Our starting design is an 88-residue minibinder that sits with its fourth strand paired along a strand of its target, an NPCBM/NEW2 domain-containing protein from Pseudonocardiaceae.

Here is the target: MELDTSNGDTGPGDGPPIVIGGVKYAKGLGAHAPSVIEYYTDSRCTSVTADVGIDDGQGTNGTGTFEIWADGRKVTDSATVTNQMPAKALSADVTGATFVRLVTTDAGDNKNYDHTDWGNARITCS

And here is the binder: QEAFEELARLAAEYGFSLEELEEDPDYFELELTTRSGRRYEVTIYLEDDRVEFELPGRDARYSFARVLEVALRLARRFRRIRRRRRRR

A model of the two together, with the target as the first chain:
């Protein structure tokens, strides 16, 4: 496990805005497919939501999938999404999970600017 | 103001600065800042036991665990503060 005391968001704070299917998101996570972001939730969380898609400002032929995993189980996925499709709303019940993972795949494309966005990614815990 | 000060002291015990507290009849919002300067907006719903906040980015595993712990403790403390107010 790698520790970094400067932990923060994935992109720089002044990077380009997240835009999916013409809709801007003030908050969210920008990633490149393939990617995995893992959170230690210690069974305290119940749901994760995000509007997912390929960022509008990046290349052509972008494809990918978005998956939300609770421990070893895939809770939901977006199926294949492509450039300029409207963002797809994902909602995952992660109750009981020790770890939650946000996973993106490139759906087999050639990695040319497959910028995968999790618009307004939020988690609910108790 | 007294709620803000009480919650700010608790947050500081965990290394967070409480920057803002907004109260609403159904929820309240906090803004917390880590020592590294990362900001988190946390929403706490008053009618059930849940908090909601944005998922942090890369290297989030360690940062998330600290934010989660602090948010839940602040939620419990605030609910106690609200119960005290209702008794008067």
């Amino acid at each position: 496990m790698e520790l970094d005391t400067s932990n923060g968001d994935t992109g720089p704070g002044d990077g380009p805005p997240i835009v999916i299917g013409g809709v801007k998101y003030a908050k969210g996570l920008g990633a490149h497919a393939p990617s995995v972001i893992e959170y230690y939730t210690d069974s305290r969380c119940t749901s994760v939501t995000a509007d997912v898609g390929i960022d509008d400002g990046q290349g052509t032929n972008g494809t990918g999938t978005f998956e939300i995993w609770a421990d070893g189980r895939k809770v939901t996925d977006s199926a294949t999404v492509t450039n300029q499709m409207p963002a797809k709303a994902l909602s995952a019940d992660v109750t009981g999970a020790t770890f939650v993972r946000l996973v993106t795949t490139d759906a087999g494309d050639n990695k040319n600017y497959d910028h995968t966005d999790w618009g307004n990614a939020r988690i609910t815990c108790s | 103001q007294e709620a803000f000060e009480e919650l700010a002291r608790l947050a500081a015990e965990y290394g967070f600065s409480l920057e803002e507290l907004e109260e609403d009849p159904d929820y309240f919002e906090l803004e917390l800042t880590t020592r590294s300067g990362r900001r988190y907006e946390v929403t706490i719903y008053l009618e059930d036991d849940r908090v909601e906040f944005e998922l942090p980015g890369r290297d989030a595993r360690y940062s998330f665990a600290r934010v989660l712990e602090v948010a839940l403790r602040l939620a419990r403390r605030f609910r106690r503060i609200r119960r005290r107010r209702r008794r008067r």

Binder residues V51, F53 and L55 make backbone hydrogen bonds with target C125, I123 and A121. The binder's F53, L55 and F64 gather around target I123, and its glutamates form salt bridges with target K27 and R122. Every structure and binding effect here comes from a prediction model, not from an experiment. We compare each mutant with the template, meaning the best design so far.

Bearing F53Y+Y62F, the binder is predicted to bind much less strongly. In the template, F53 rests against target I123 and C125, while Y62, on strand 5, has no lasting contact. The mutant cannot be placed reliably, and this pair alone doesn't tell us which mutation is responsible.

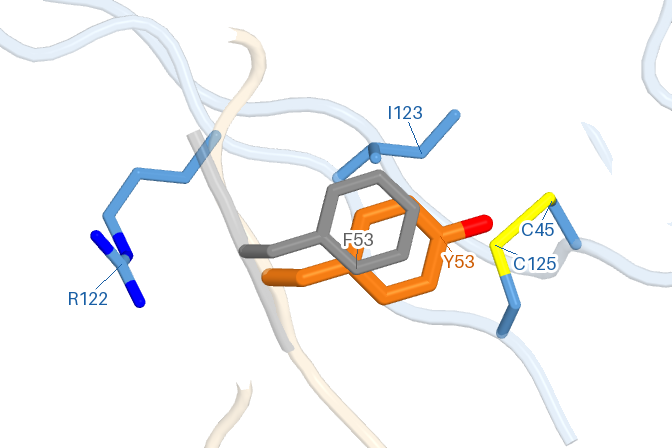
F53Y is overlaid on the template's pose near target C45, I123 and C125, with the old side chain gray, the new one orange and target residues blue. Dashes in these pictures mark polar contacts in a single prediction; a bond that most other predictions lack is treated as absent in the text.

The predicted affinity with T43D roughly equals the template's. On binder strand 3, a threonine that only grazes target R122 becomes an aspartate that forms a salt bridge with it. Binder E52 already pairs with that arginine, so perhaps a second partner adds little. We keep the threonine.

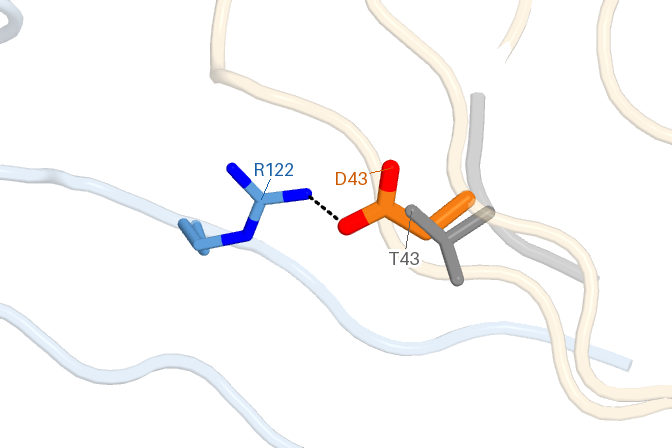
T43D is shown beside target R122.

In the D49R+F64R mutant, the modelled interaction is greatly weakened, and no dependable pose emerges. Binder D49 only brushes target C125 and S126, but the loop residue F64 lies against target Y39, T41 and I123. A charge in that largely nonpolar patch could be costly, although we can't separate the two arginines' effects.

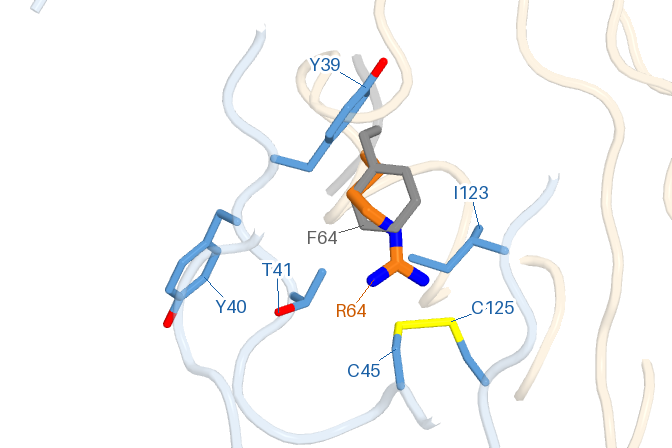
F64R is overlaid on the template's pose near target Y39, T41 and I123.

With V51L+L68E, the computed complex seems far more loosely bound, with no settled arrangement. Binder V51 normally bonds to the backbone of target C125, and L68, on helix 2, leans on target R44 and C125. Extra bulk on the strand or a charge on the helix might each disturb this corner.

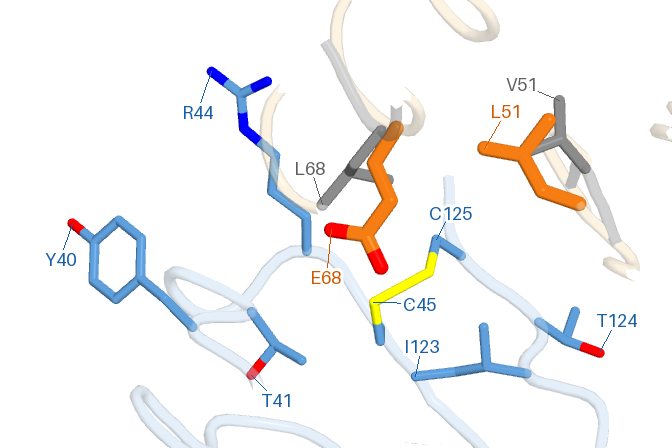
V51L+L68E is overlaid on the template's pose near target R44, C45 and C125.

Per the model, D49V+Y62I probably lowers affinity. Binder position 49 loses its faint contact with the end of the target chain. Meanwhile, I62 meets target Y39 and makes backbone hydrogen bonds with target E38 and Y40, and binder F64 adds another with Y40. These look like gains, so the contacts don't explain the result.

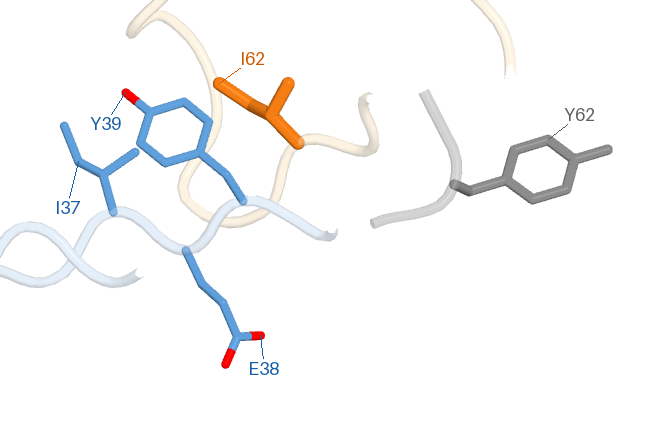
Y62I is shown with target I37, E38 and Y39, the template overlaid on the mutant's pose.

Carrying E52D+F64Y, the binder is expected to bind far less strongly, and its placement is uncertain. E52D shortens the strand 4 side chain that pairs with target R122, while F64Y adds a hydroxyl to the ring lying against target Y39 and I123. Lost reach or a buried polar group could be responsible.

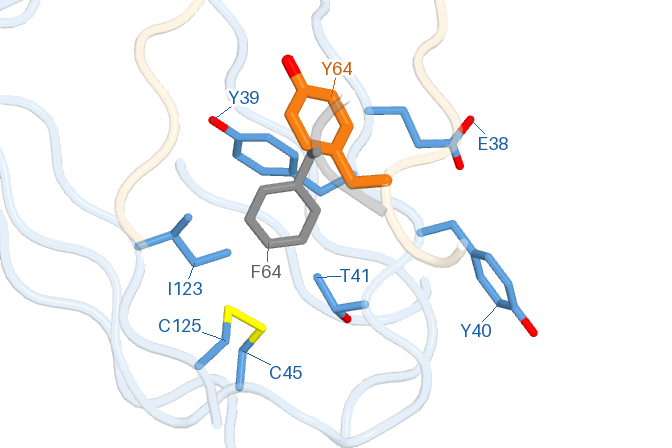
F64Y is shown among target Y39, T41 and I123.

The computed affinity with F53Y alone falls far below the template's, again without a trustworthy pose. So this mutation suffices to do the kind of damage we saw with F53Y+Y62F. The only addition is a hydroxyl, which suggests that the site against target I123 and C125 lacks either the room or a hydrogen-bonding partner for it.

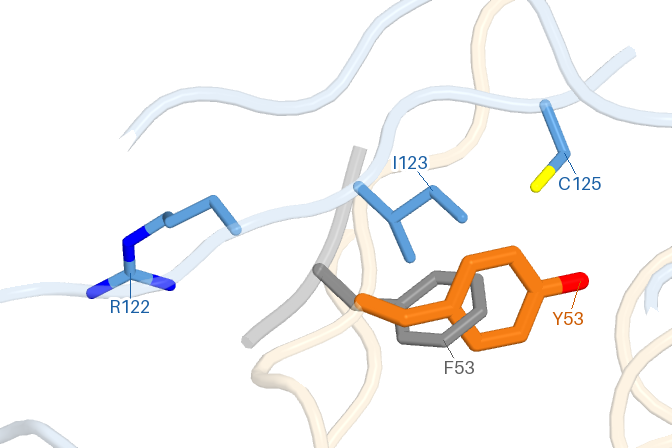
F53Y is shown beside target R122, I123 and C125.

In the D49P mutant, the predicted interaction is weakened. The proline still skims target S126, but the binder shifts, and its R61 loses a salt bridge with target E38. Proline restricts the backbone and has no amide hydrogen, which may suit this end of strand 4 poorly.

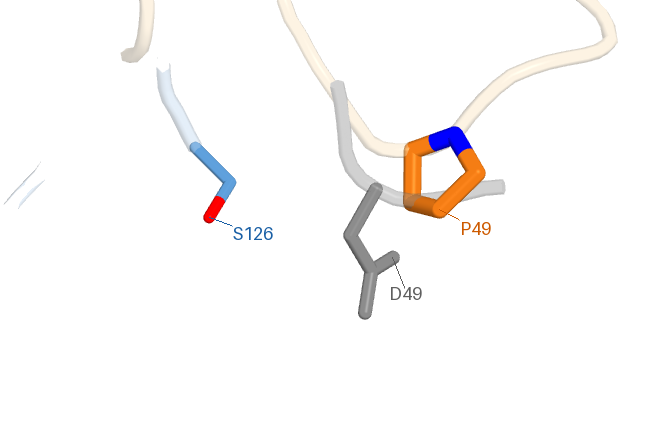
D49P is shown next to target S126.

With Y62I+L68I, the modelled complex seems much more tightly bound, and this becomes our template. Unlike the tyrosine, I62 contacts target Y39 and pairs with the backbone of target E38 and Y40. I68 keeps the leucine's partners, target R44 and C125. Binder F64 gains a backbone bond with target Y40, and binder G57 and R58 bond to target T5. The strand 5 pairing is a tempting explanation, but it also appeared in D49V+Y62I, which fared worse, so the credit stays with the combination.

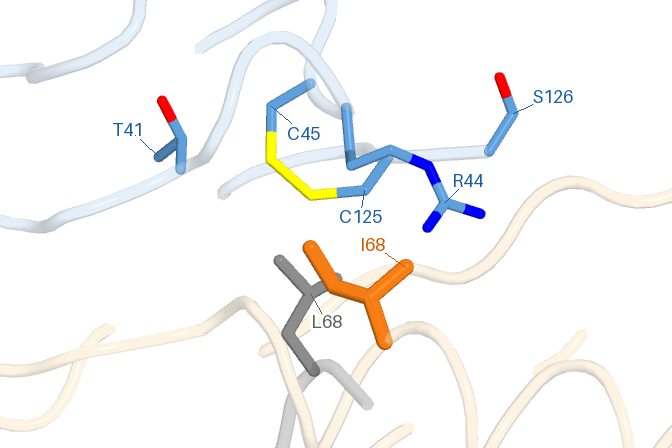
L68I is shown among target T41, R44, C45 and C125.

According to the model, F64M probably boosts affinity, and we carry it forward. Methionine keeps the contacts with target Y39 and I123 and the backbone bond with target Y40. Binder I68 now reaches target T41, while the bonds to target T5 disappear. A flexible, nonpolar chain may settle here more easily than a rigid ring.

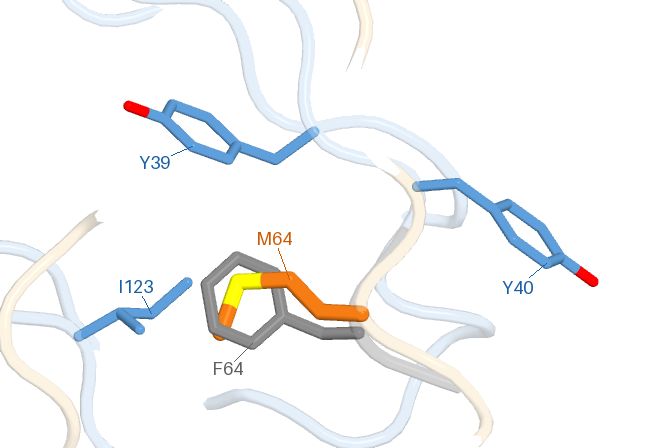
F64M is shown with target Y39, Y40 and I123.

Bearing G57A, the binder is predicted to bind less strongly. This loop glycine lightly touches target T5 and L29, and alanine makes fuller contact with L29. That doesn't account for the loss; possibly the loop needs a backbone shape that glycine adopts more readily.

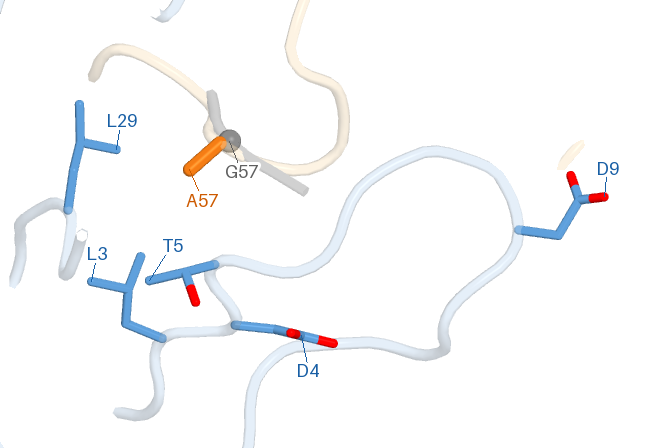
G57A is shown near target T5, D9 and L29.

The expected affinity with D49G+D59S exceeds the template's, so both mutations stay. G49 gives up marginal contacts with target C125 and S126. In the binder's loop, D59 grazes target L3 and I37, and serine only I37. Elsewhere, binder A65 gains a backbone bond with target Y40 and binder I68 reaches target C45, though M64 leaves target I123. Shedding two negative charges may help against this acidic target, but other replacements of D49 appeared in poorer mutants, so charge is at best a partial explanation.

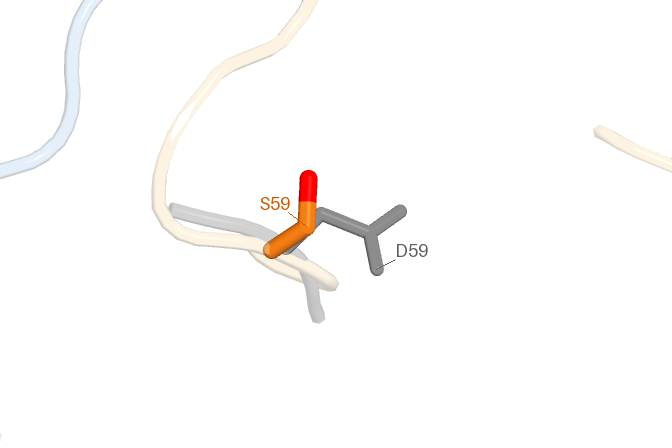
D59S is shown with no target residue close enough to draw.

In the I62W mutant, the computed interaction is weakened. Tryptophan lies against target Y40 but gives up isoleucine's contact with target Y39 and its backbone bonds with E38 and Y40. The bulky ring plausibly keeps the strands from pairing, and a new salt bridge from binder E69 to target R44 doesn't make up the difference.

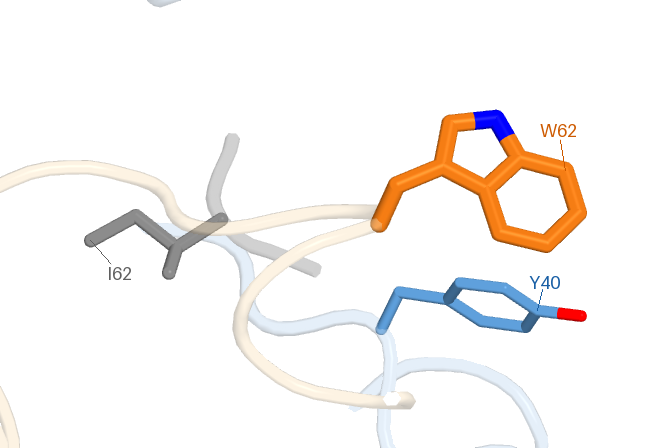
I62W is shown beside target Y40, the template overlaid on the mutant's pose.

With R58N, the predicted complex seems about as tightly bound, so the template stands. This loop position trades a salt bridge with target D9 for contact with target P12. Binder R61 loses its bridge to target E38, while target R44 gains both a partner in binder E69 and a like-charged neighbour in binder R76. These changes may roughly cancel.

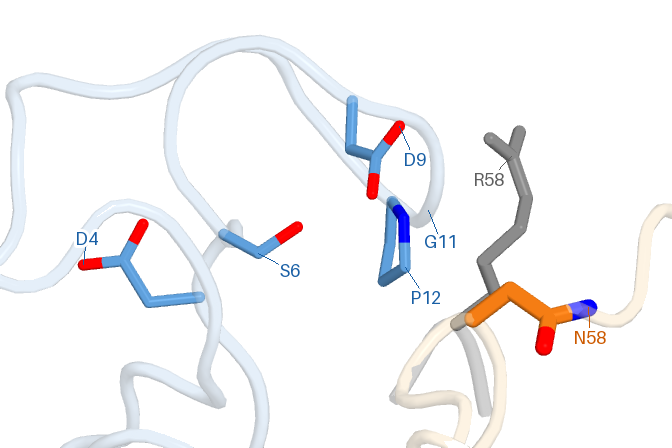
R58N is shown near target D9, G11 and P12.

Per the model, R50Y+V51A probably lowers affinity sharply, leaving no convincing pose. In the template, these strand 4 residues lie against target T124 and C125 respectively. Alanine offers less surface and favors strands less than valine does, but the tyrosine could equally be at fault.

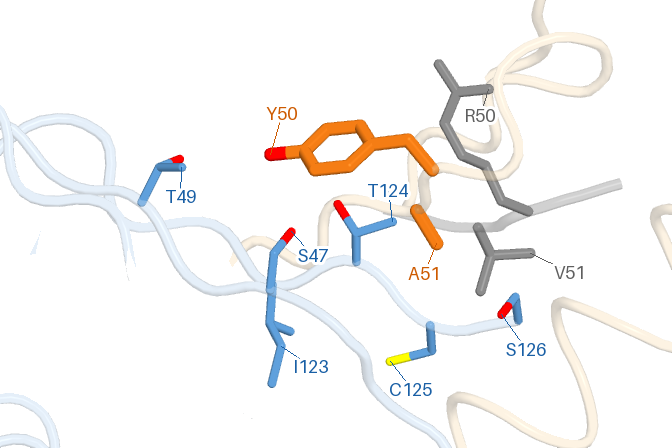
R50Y+V51A is overlaid on the template's pose near target T124, C125 and S126.

Carrying E54D, the binder is expected to bind with about the same strength. The shorter side chain on strand 4 loses its packing against target K27 but keeps the salt bridges with target K27 and R122, suggesting that charge matters more here than length. We retain the glutamate.

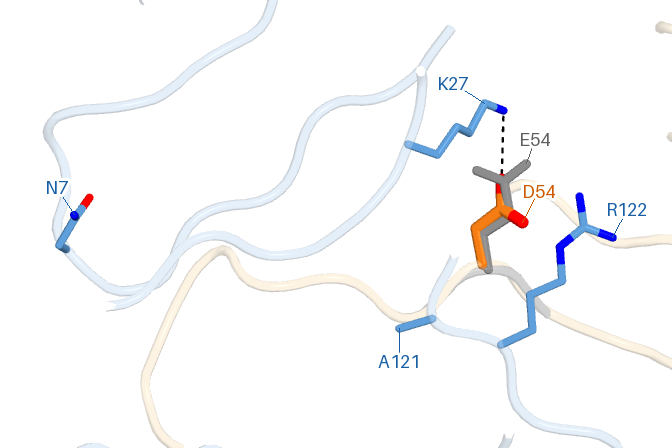
E54D is shown with target K27 and R122.

The best design overall, then, carries D49G+D59S+Y62I+F64M+L68I. It has a confidently modelled interface and is predicted to bind far better than the starting design.

Here is its sequence: QEAFEELARLAAEYGFSLEELEEDPDYFELELTTRSGRRYEVTIYLEDGRVEFELPGRSARISMARVIEVALRLARRFRRIRRRRRRR

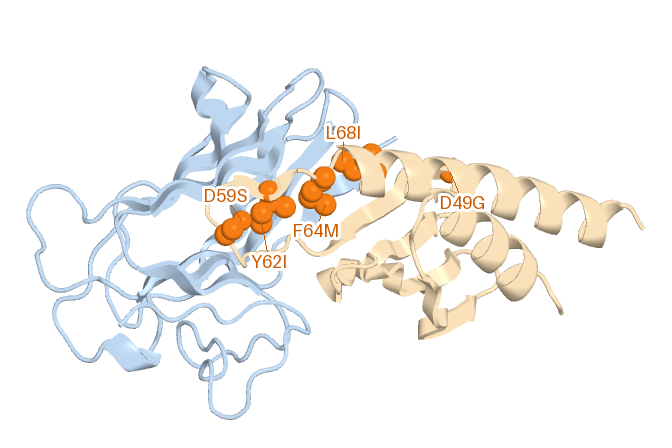
The whole final complex is shown with the target pale blue, the binder pale orange and side chains that differ from the start as orange spheres.

So what does this target want from a binder? The predictions favor backbone pairing along two stretches: binder V51, F53 and L55 with target residues 121 to 125, and binder A60, I62, M64 and A65 with target E38 and Y40. Around those bonds they favor nonpolar side chains on the binder: phenylalanine at 53, methionine at 64, and isoleucines at 62 and 68 together. They also prefer glycine at 57, and glycine at 49 combined with serine at 59. Acidic residues face target K27 and R122, and either length serves at binder position 54.

On the binder, the predictions argue against tyrosine at 53, tryptophan at 62 and proline at 49. Less certainly, because those mutations came in pairs, they disfavor polar or charged groups at 64 and 68, and resizing V51. And they remind us that an extra contact or salt bridge need not mean tighter predicted binding.